# A nanobody against a bacterial sugar epimerase

Let us begin with a proline. It sits on a bacterial sugar epimerase, our target, just where a strand gives way to a loop, and its ring offers a small, rigid, nonpolar surface. Our binder was a nanobody of 114 residues, modelled over that spot.

The target sequence: MSGPRLIPGGLHRDARGEVRFVNDFGLEGVDRFYAVSPATVGEVRGWVGHLREAKWFFVTRGVIEVGVVRPKVWGQVSANDEIQRFRLDADHPAILEVPPGHYTGSVARTGGAILLVFSTGKMADAKTDDFRMPSVAWEISE

The starting nanobody: QVQLVESGGGLVQAGGSLRLSCAASGSDISDYDTGWYRQAPGKQRELVAAIDTSGRIVYADSVKGRFTLSRDNAKNTVYLQMNSLKPEDTAVYYCNVNRDRLYWGQGTQVTVSS

Predicted complex (target, then binder):
Amino acid sequence: MSGPRLIPGGLHRDARGEVRFVNDFGLEGVDRFYAVSPATVGEVRGWVGHLREAKWFFVTRGVIEVGVVRPKVWGQVSANDEIQRFRLDADHPAILEVPPGHYTGSVARTGGAILLVFSTGKMADAKTDDFRMPSVAWEISE
Amino acid sequence: QVQLVESGGGLVQAGGSLRLSCAASGSDISDYDTGWYRQAPGKQRELVAAIDTSGRIVYADSVKGRFTLSRDNAKNTVYLQMNSLKPEDTAVYYCNVNRDRLYWGQGTQVTVSS
């Protein structure tokens, strides 16, 4: 049973601009991706969970904090549920890999942040693998 | 801007009941996720119950079946009905609202004696 992990990347900057890269992320198993542009700094977005889908998170602009929870009982909140917190910063590129069996929530810390989300979600039954909890169910901010 | 005021706490014997209220102003609670948390002395703050904007409710496993969260949008108020209270439920109870940040009330003390 694996947990979330960071796959570190790098940033190259010169007169022509910037290149953000994560060479150790080979896209194996990725079926789709989308971009999230949070409207409100400080608002927690979440919690979304999957039992079959894996996700990879990559911030291309700004700073987004991501909380990851493997609840003791799926669909419930326990007092000792552990929240792992990751700060994804476009100036320190990295992929956050989240295996199936986790809920995720996020909060933008800068305006104009952009988050890419890659997933293994195959077409057929994405609706049946979409589990939601209220944003206040787990507390991302310490 | 957003203000939350909890009420309804007090001293009650084990097995008793209390109803907590969280009155909100400066925001319509129907537009945002809200919840109840509690903190006992020397312990971390923990979730008790939460409701999202679609009306989905979740309870902490320690209170499931004994506590009921409800929301009255006309009164802009969230309630926590607490039945079959145990000494372990003794804590300060806080409500919160997730908007442009997490807003908290001042808290209301619940004390359950054996």
């Amino acid at each position: 049973m694996s947990g979330p992990r960071l796959i570190p990347g790098g940033l190259h900057r010169d007169a022509r601009g910037e290149v953000r890269f994560v060479n150790d992320f080979g896209l194996e198993g990725v079926d789709r991706f989308y971009a999230v542009s949070p409207a409100t700094v400080g608002e927690v977005r979440g919690w979304v969970g999957h039992l079959r889908e894996a996700k990879w998170f990559f911030v291309t602009r700004g700073v987004i904090e991501v909380g990851v929870v493997r609840p003791k009982v799926w669909g419930q909140v326990s007092a000792n549920d552990e929240i792992q917190r990751f700060r994804l910063d476009a100036d320190h590129p990295a992929i956050l890999e989240v295996p199936p069996g986790h809920y995720t929530g996020s909060v933008a810390r800068t305006g104009g942040a952009i988050l890419l989300v890659f997933s293994t979600g195959k077409m057929a039954d994405a609706k049946t693998d979409d589990f939601r909890m209220p944003s206040v169910a787990w507390e991302i901010s310490e | 801007q957003v203000q939350l005021v909890e009420s309804g706490g007090g001293l009650v014997q084990a097995g008793g009941s209390l109803r907590l209220s969280c009155a909100a102003s400066g925001s319509d609670i129907s537009d945002y996720d809200t919840g109840w948390y509690r903190q006992a002395p020397g312990k971390q703050r923990e979730l008790v119950a939460a409701i999202d904007t679609s009306g989905r409710i979740v309870y902490a496993d320690s209170v499931k079946g004994r506590f009921t969260l409800s929301r009255d949008n006309a009164k802009n108020t969230v309630y926590l009905q607490m039945n079959s209270l145990k000494p372990e439920d003794t804590a300060v109870y806080y409500c919160n609202v997730n908007r442009d940040r997490l807003y908290w009330g001042q808290g209301t003390q619940v004390t359950v004696s054996s």

Every structure here, and every gain or loss, came from computation rather than measurement. Numbering runs sequentially along each chain, without an antibody scheme.

That proline was the target's Pro134, and the binder's CDR1 and CDR2 loops gathered around it. CDR3 reached the target's Val44, Ser135, Val136 and Glu139, while the framework met its Val77 and formed a salt bridge to Glu139. In each trial, a script made two replacements in the running best, the top design up to that point. Replacements were always in the binder.

## 1. Val58 to Ile and Leu102 to Ile

In silico, Val58 to Ile with Leu102 to Ile lowered affinity for the target. In CDR2, valine had rested against the target's Val77, Met133 and Pro134; the larger isoleucine lost Val77. In CDR3, position 102 left the target's Glu139 and only grazed Val44 and Val136. Either loss may have mattered, and the starting design stayed.

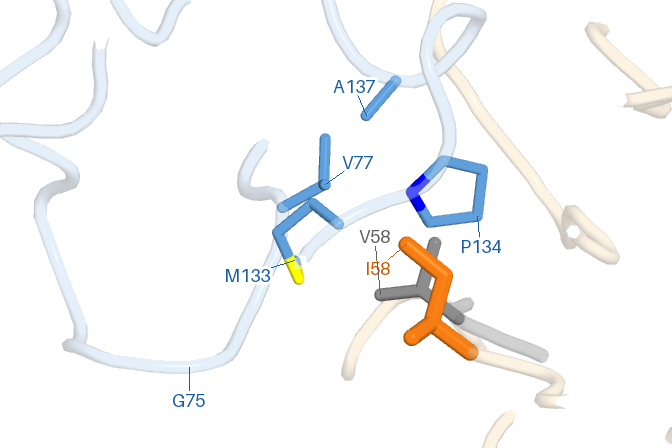
Val58 to Ile near the target's Val77, Met133 and Pro134, with the old side chain gray, the new one orange and target residues blue. The close-ups each come from a single predicted structure, whose polar contacts are dashed; the discussion ignores those that don't recur across predictions.

## 2. Gly35 to Ser and Asn96 to Arg

As for Gly35 to Ser with Asn96 to Arg, this binder was predicted to bind far more loosely. It had no reliable placement. Gly35 in CDR1 had brushed the target's Val136, and Asn96 in CDR3 had leaned on it. Adding a side chain at one position and a long, charged one at the other plausibly crowded that valine.

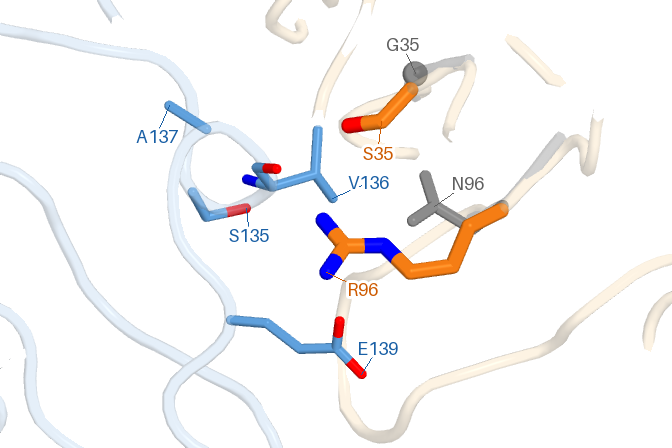
Gly35 to Ser and Asn96 to Arg, laid onto the earlier pose beside the target's Ser135 and Val136.

## 3. Ile51 to Leu and Asn98 to Pro

Ile51 to Leu and Asn98 to Pro, placed in the running best, shifted predicted binding very unfavorably. Position 51 remained marginal to the target's Pro134. Asn98, however, had hydrogen-bonded to the target's Ser135 and Val44 backbone. Proline, which cannot donate a hydrogen bond, lay against Val136 instead. New bonds formed elsewhere, but the binder's Arg45 lost its salt bridge to Glu139, suggesting a wider disturbance.

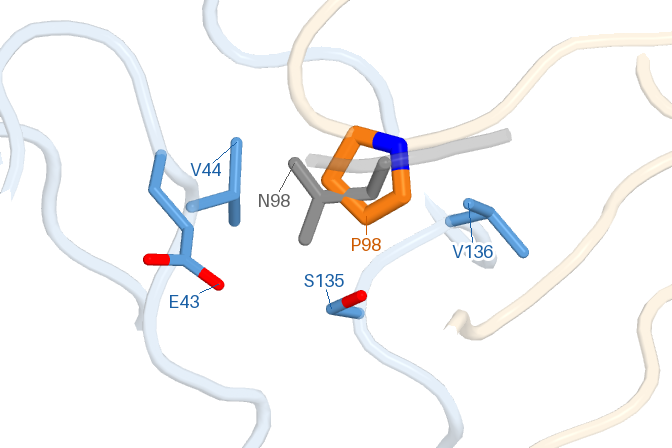
Asn98 to Pro near the target's Val44, Ser135 and Val136.

## 4. Asp33 to Glu and Asp52 to Tyr

Asp33 to Glu with Asp52 to Tyr sharply lowered computed affinity. Both aspartates had pressed against the target's Pro134, and Asp33 had hydrogen-bonded to the backbone and side chain of Ser135. Both replacements were larger and may have overfilled that space, though no dependable pose emerged to show it.

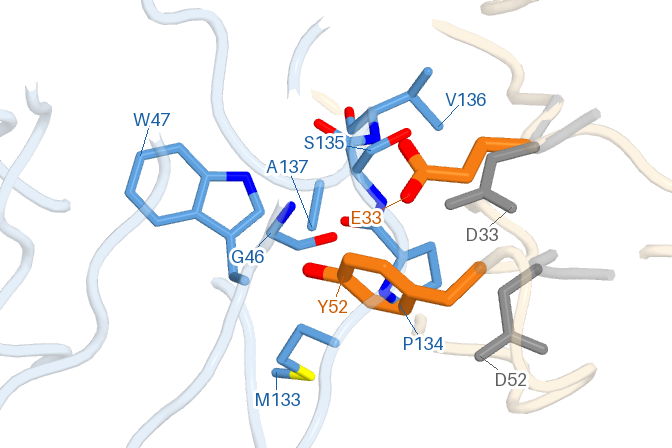
Asp33 to Glu and Asp52 to Tyr, laid onto the earlier pose around the target's Pro134 and Ser135.

## 5. Thr34 to Met and Tyr59 to Ile

With Thr34 to Met and Tyr59 to Ile, the binder was predicted to bind more tightly, and it became the running best. The contacts did not explain why. Met34 skimmed the target's Val136 as threonine had, and Ile59 gave up tyrosine's faint touch on Val77. Perhaps the effect lay within the nanobody's own fold.

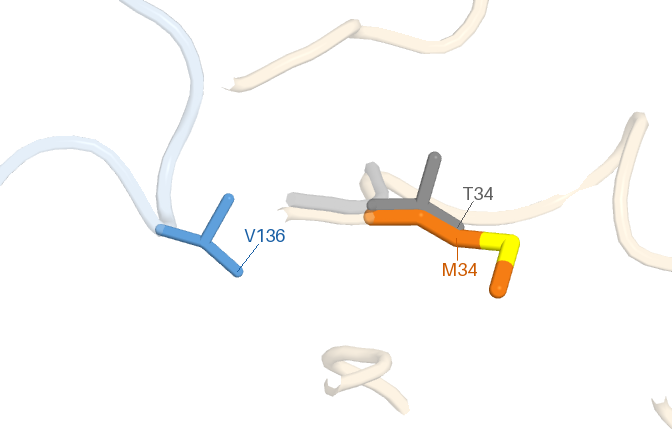
Thr34 to Met beside the target's Val136.

## 6. Ala50 to Leu and Asp52 to Tyr

Ala50 to Leu and Asp52 to Tyr shifted modelled binding strongly for the worse. These CDR2 positions had both met the target's Pro134 with short side chains, and the variant found no convincing pose. A proline ring suits nonpolar partners, but I would infer that these asked for too much room.

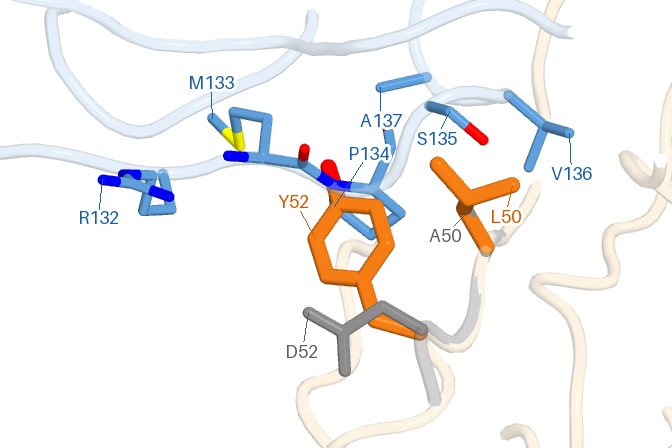
Ala50 to Leu and Asp52 to Tyr, laid onto the earlier pose by the target's Met133 and Pro134.

## 7. Asp52 to Ser and Asn98 to Gln

In silico, Asp52 to Ser with Asn98 to Gln reduced affinity. Serine still met the target's Pro134. Glutamine stayed against the target's Val44, but traded asparagine's hydrogen bonds for a bond to the Gly42 backbone. It was the same amide on a longer arm, and that arm may have carried it past its partners.

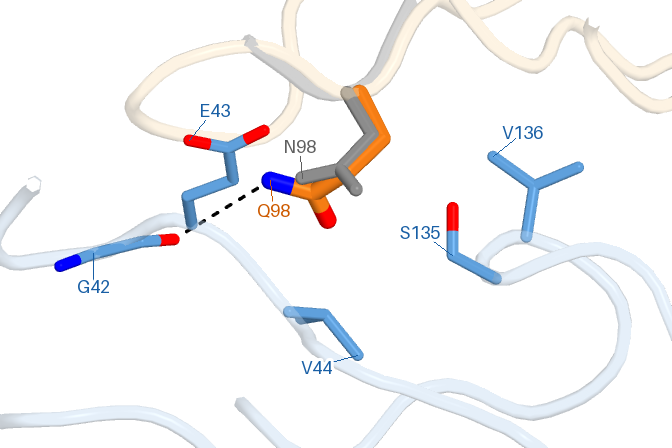
Asn98 to Gln near the target's Gly42, Val44 and Ser135.

## 8. Asp100 to Arg and Leu102 to Ile

Given Asp100 to Arg and Leu102 to Ile, the binder was expected to hold the target more tightly, and both were carried forward. Asp100 had hovered by the target's loop from Thr40 to Glu43. Arginine settled against Thr40 and made a backbone-to-backbone hydrogen bond with Glu43; removing a negative charge near that glutamate may also have helped. Position 102, by then only grazing the target, now nestled against Val44. Notice that Ile102 had also featured in the first trial, so its value may have depended on its company.

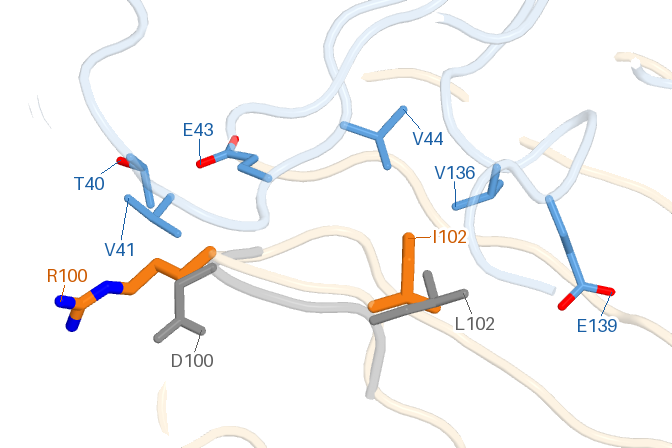
Asp100 to Arg and Leu102 to Ile near the target's Thr40, Glu43 and Val44.

## 9. Asn96 to Met and Ile102 to Val

Asn96 to Met and Ile102 to Val moved predicted binding unfavorably. Methionine kept asparagine's contact with the target's Val136. Valine, a carbon shorter than isoleucine, only brushed the target's Val44 and Gly42. That lost packing was a plausible cost, although the binder's Arg101 gained contact with Gly42.

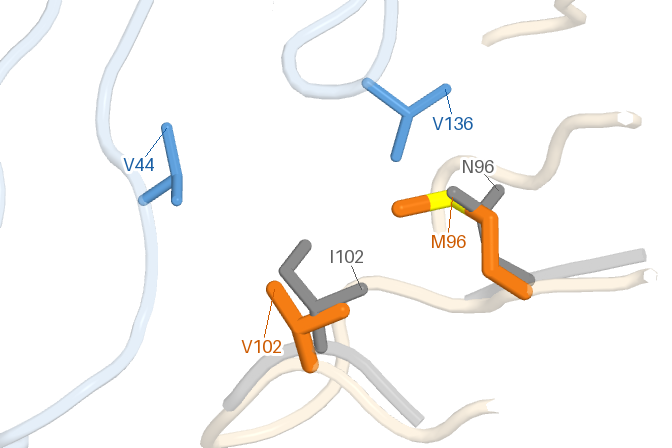
Asn96 to Met and Ile102 to Val beside the target's Val44 and Val136.

## 10. Gly35 to Ser and Asn98 to Gly

Gly35 to Ser with Asn98 to Gly greatly lowered computed affinity. The binder could not be placed with any certainty. Glycine removed the amide that had linked the target's Val44 and Ser135, while serine again added bulk near Val136. Either could have been enough.

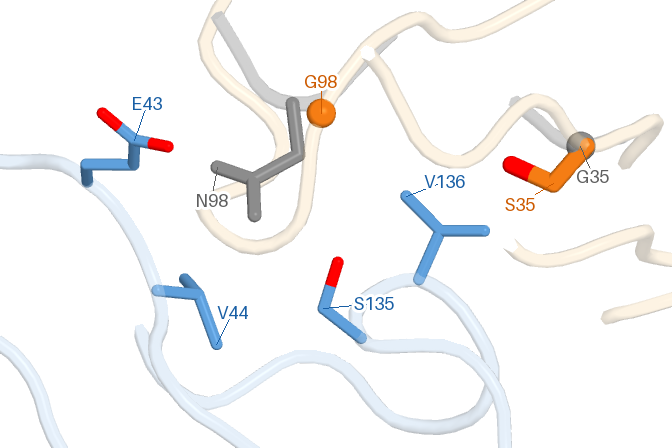
Gly35 to Ser and Asn98 to Gly, laid onto the earlier pose near the target's Val44, Ser135 and Val136.

## 11. Gly35 to Ser and Arg101 to Lys

As for Gly35 to Ser with Arg101 to Lys, the prediction was much looser binding. Again the pose was unresolved. Arg101 had only skirted the target's Gly42 and Glu43, and lysine kept its charge. With so mild a companion, suspicion fell on Ser35, though it was never tried alone.

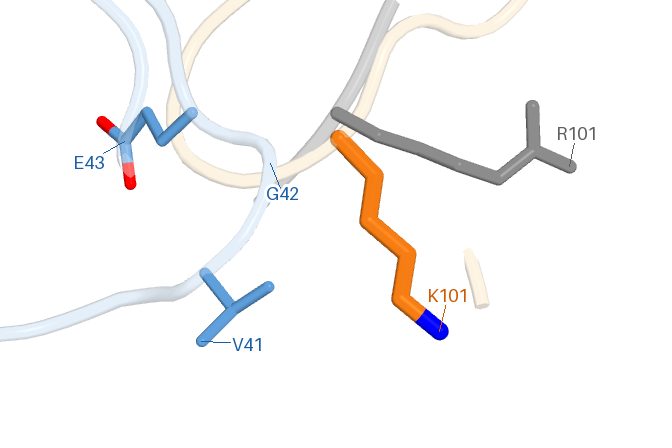
Arg101 to Lys, laid onto the earlier pose by the target's Gly42 and Glu43.

## 12. Ile51 to Gln and Asp52 to Asn

Ile51 to Gln and Asp52 to Asn set modelled binding far back. No trustworthy pose remained. Asparagine is about the size of the aspartate that had met the target's Pro134, so crowding seemed unlikely. Ile51 had hardly reached that proline, but usually faces a nanobody's core, where a polar replacement could unsettle CDR2. The lost charge at 52 might also have mattered.

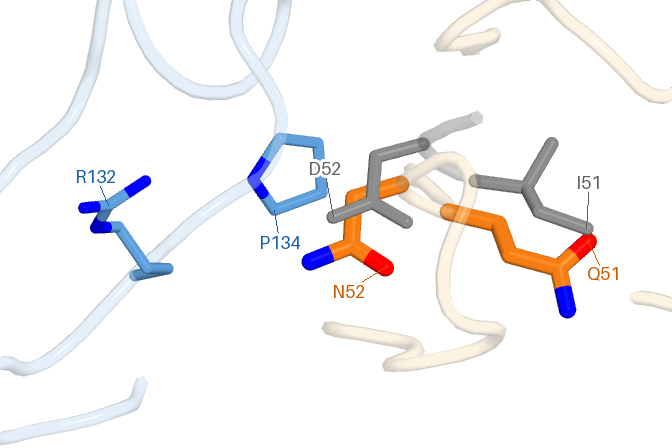
Ile51 to Gln and Asp52 to Asn near the target's Arg132 and Pro134.

## 13. Asp33 to Leu and Gly35 to Asp

In silico, Asp33 to Leu with Gly35 to Asp cut affinity severely. Leucine's side chain could not reproduce aspartate's hydrogen bonding to the target's Ser135, and position 35 acquired bulk and charge beside the nonpolar Val136. With no credible pose, these remained inferences.

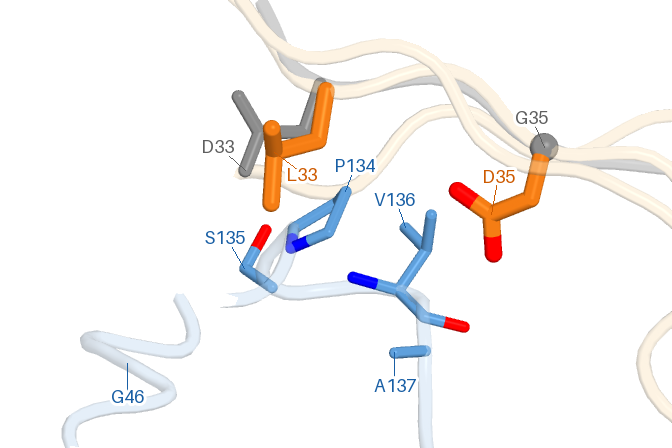
Asp33 to Leu and Gly35 to Asp, laid onto the earlier pose near the target's Ser135 and Val136.

## 14. Arg56 to Phe and Arg99 to Tyr

With Arg56 to Phe and Arg99 to Tyr, the binder was predicted to bind more tightly, and it took over as the running best. Arg56 in CDR2 had lain against the target's Arg132, like charge beside like. Phenylalanine instead covered Met133 and Pro134, natural partners for an aromatic ring. The binder's Asp33 also closed onto Pro134, and its Glu46 onto Ala79. Position 99 made no lasting contact before or after, so Phe56 offered the clearer explanation, though it was not isolated.

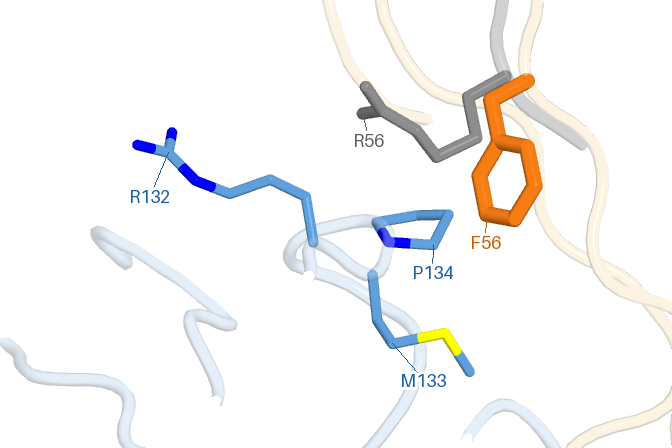
Arg56 to Phe beside the target's Arg132, Met133 and Pro134.

## 15. Asp52 to Tyr and Ile102 to Thr

Asp52 to Tyr and Ile102 to Thr, placed in the running best, shifted predicted binding steeply downward. As in every trial with tyrosine beside the target's Pro134, the pose became uncertain. Threonine also offered less nonpolar surface to the target's Val44 than isoleucine had.

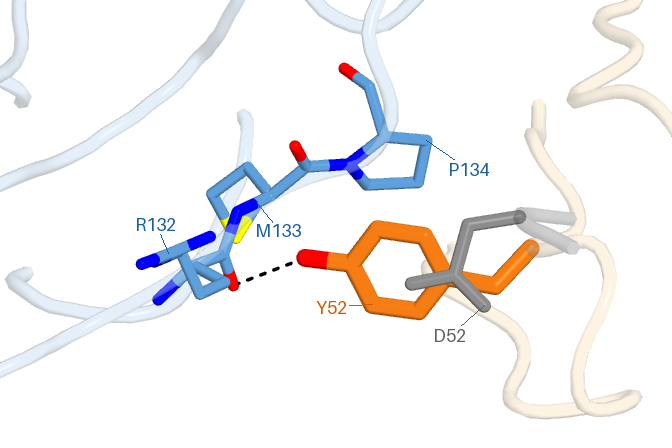
Asp52 to Tyr near the target's Arg132, Met133 and Pro134.

## 16. Asp52 to Met and Ile102 to Leu

Asp52 to Met with Ile102 to Leu lowered computed affinity by a wide margin. Yet methionine extended beyond the target's Pro134 to Arg132 and Met133, and leucine still met Val44. Meanwhile the binder's Asp33 lost Pro134 and its Glu46 lost Ala79. The longer side chain may have nudged the binder out of position, but the contacts hardly explained so large a drop.

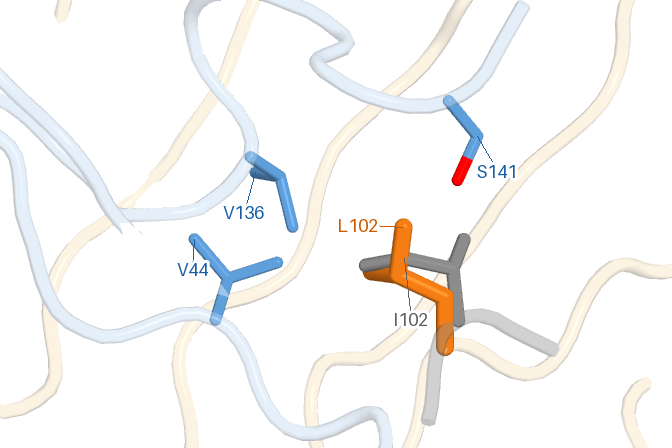
Ile102 to Leu near the target's Val44 and Val136.

## 17. Asp33 to Glu and Ile102 to Leu

For Asp33 to Glu with Ile102 to Leu, the prediction was looser binding. Glutamate preserved the hydrogen bonds to the target's Ser135 but no longer rested on Pro134. Leucine exchanged contact with the target's Val44 for a backbone hydrogen bond to Gly42, and the binder's Arg100 swapped its packing against Thr40 for hydrogen bonding. The new polar contacts apparently did not repay the lost fit.

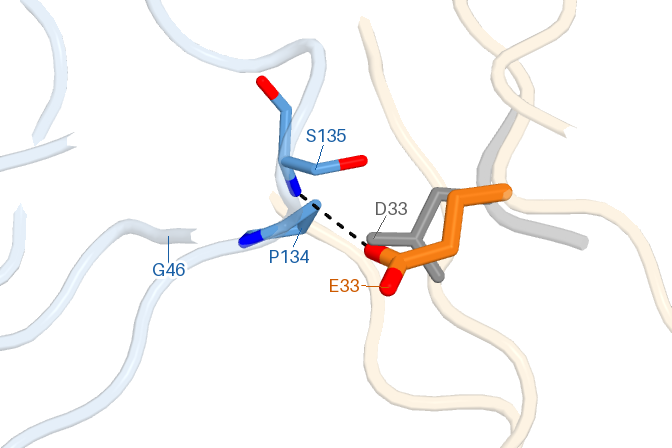
Asp33 to Glu by the target's Pro134 and Ser135.

## 18. Asp33 to Thr and Asn98 to Asp

Asp33 to Thr and Asn98 to Asp pushed modelled binding far in the unfavorable direction. No reliable pose survived. Both original residues had hydrogen-bonded to the target's Ser135. Threonine may have fallen short of it, and aspartate lacked the amide donor that asparagine probably offered to the Val44 backbone.

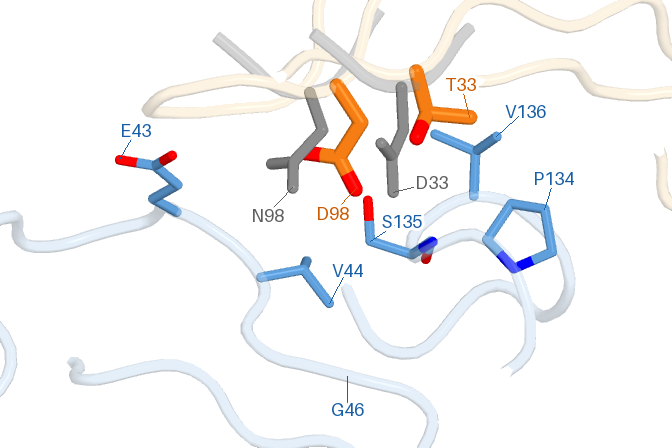
Asp33 to Thr and Asn98 to Asp, laid onto the earlier pose around the target's Val44 and Ser135.

## What the predictions favored

The best design came from trial 14 and carried Met34, Phe56, Ile59, Tyr99, Arg100 and Ile102. Its predicted binding was far better than at the start, and its interface was modelled with confidence.

The final nanobody: QVQLVESGGGLVQAGGSLRLSCAASGSDISDYDMGWYRQAPGKQRELVAAIDTSGFIVIADSVKGRFTLSRDNAKNTVYLQMNSLKPEDTAVYYCNVNYRRIYWGQGTQVTVSS

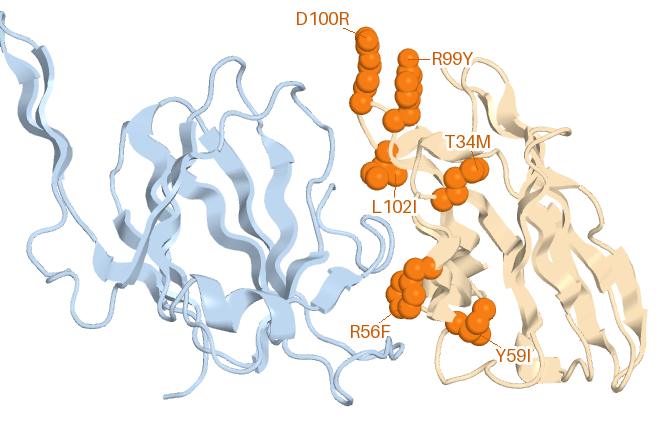
The final complex, with the target pale blue, the binder pale orange and side chains that differ from the start as orange spheres.

So what did this target want? Replacements came in pairs, so these preferences were inferred. Around the target's Met133 and Pro134, the predictions favored compact Ala50 and Asp52, flanked by aromatic Phe56 and nonpolar Val58. At its Ser135, they favored short hydrogen-bonding side chains, Asp33 and Asn98. Along its loop from Thr40 to Val44, they favored long, positive Arg100 and branched, nonpolar Ile102.

The binder's framework contributed too, though it was untested at these positions: Tyr37 bonded to the target's Val136 and Ala137 backbone, Leu47 and Asp61 held Val77, and Arg45 and Trp104 met Glu139.

The predictions argued against giving Gly35 a side chain, adding bulk at 50 or 52, lengthening Asn96, or shortening Ile102. Above all, they favored keeping Asp33, Gly35, Asp52 and Asn98, since every variant that replaced one of them fared worse.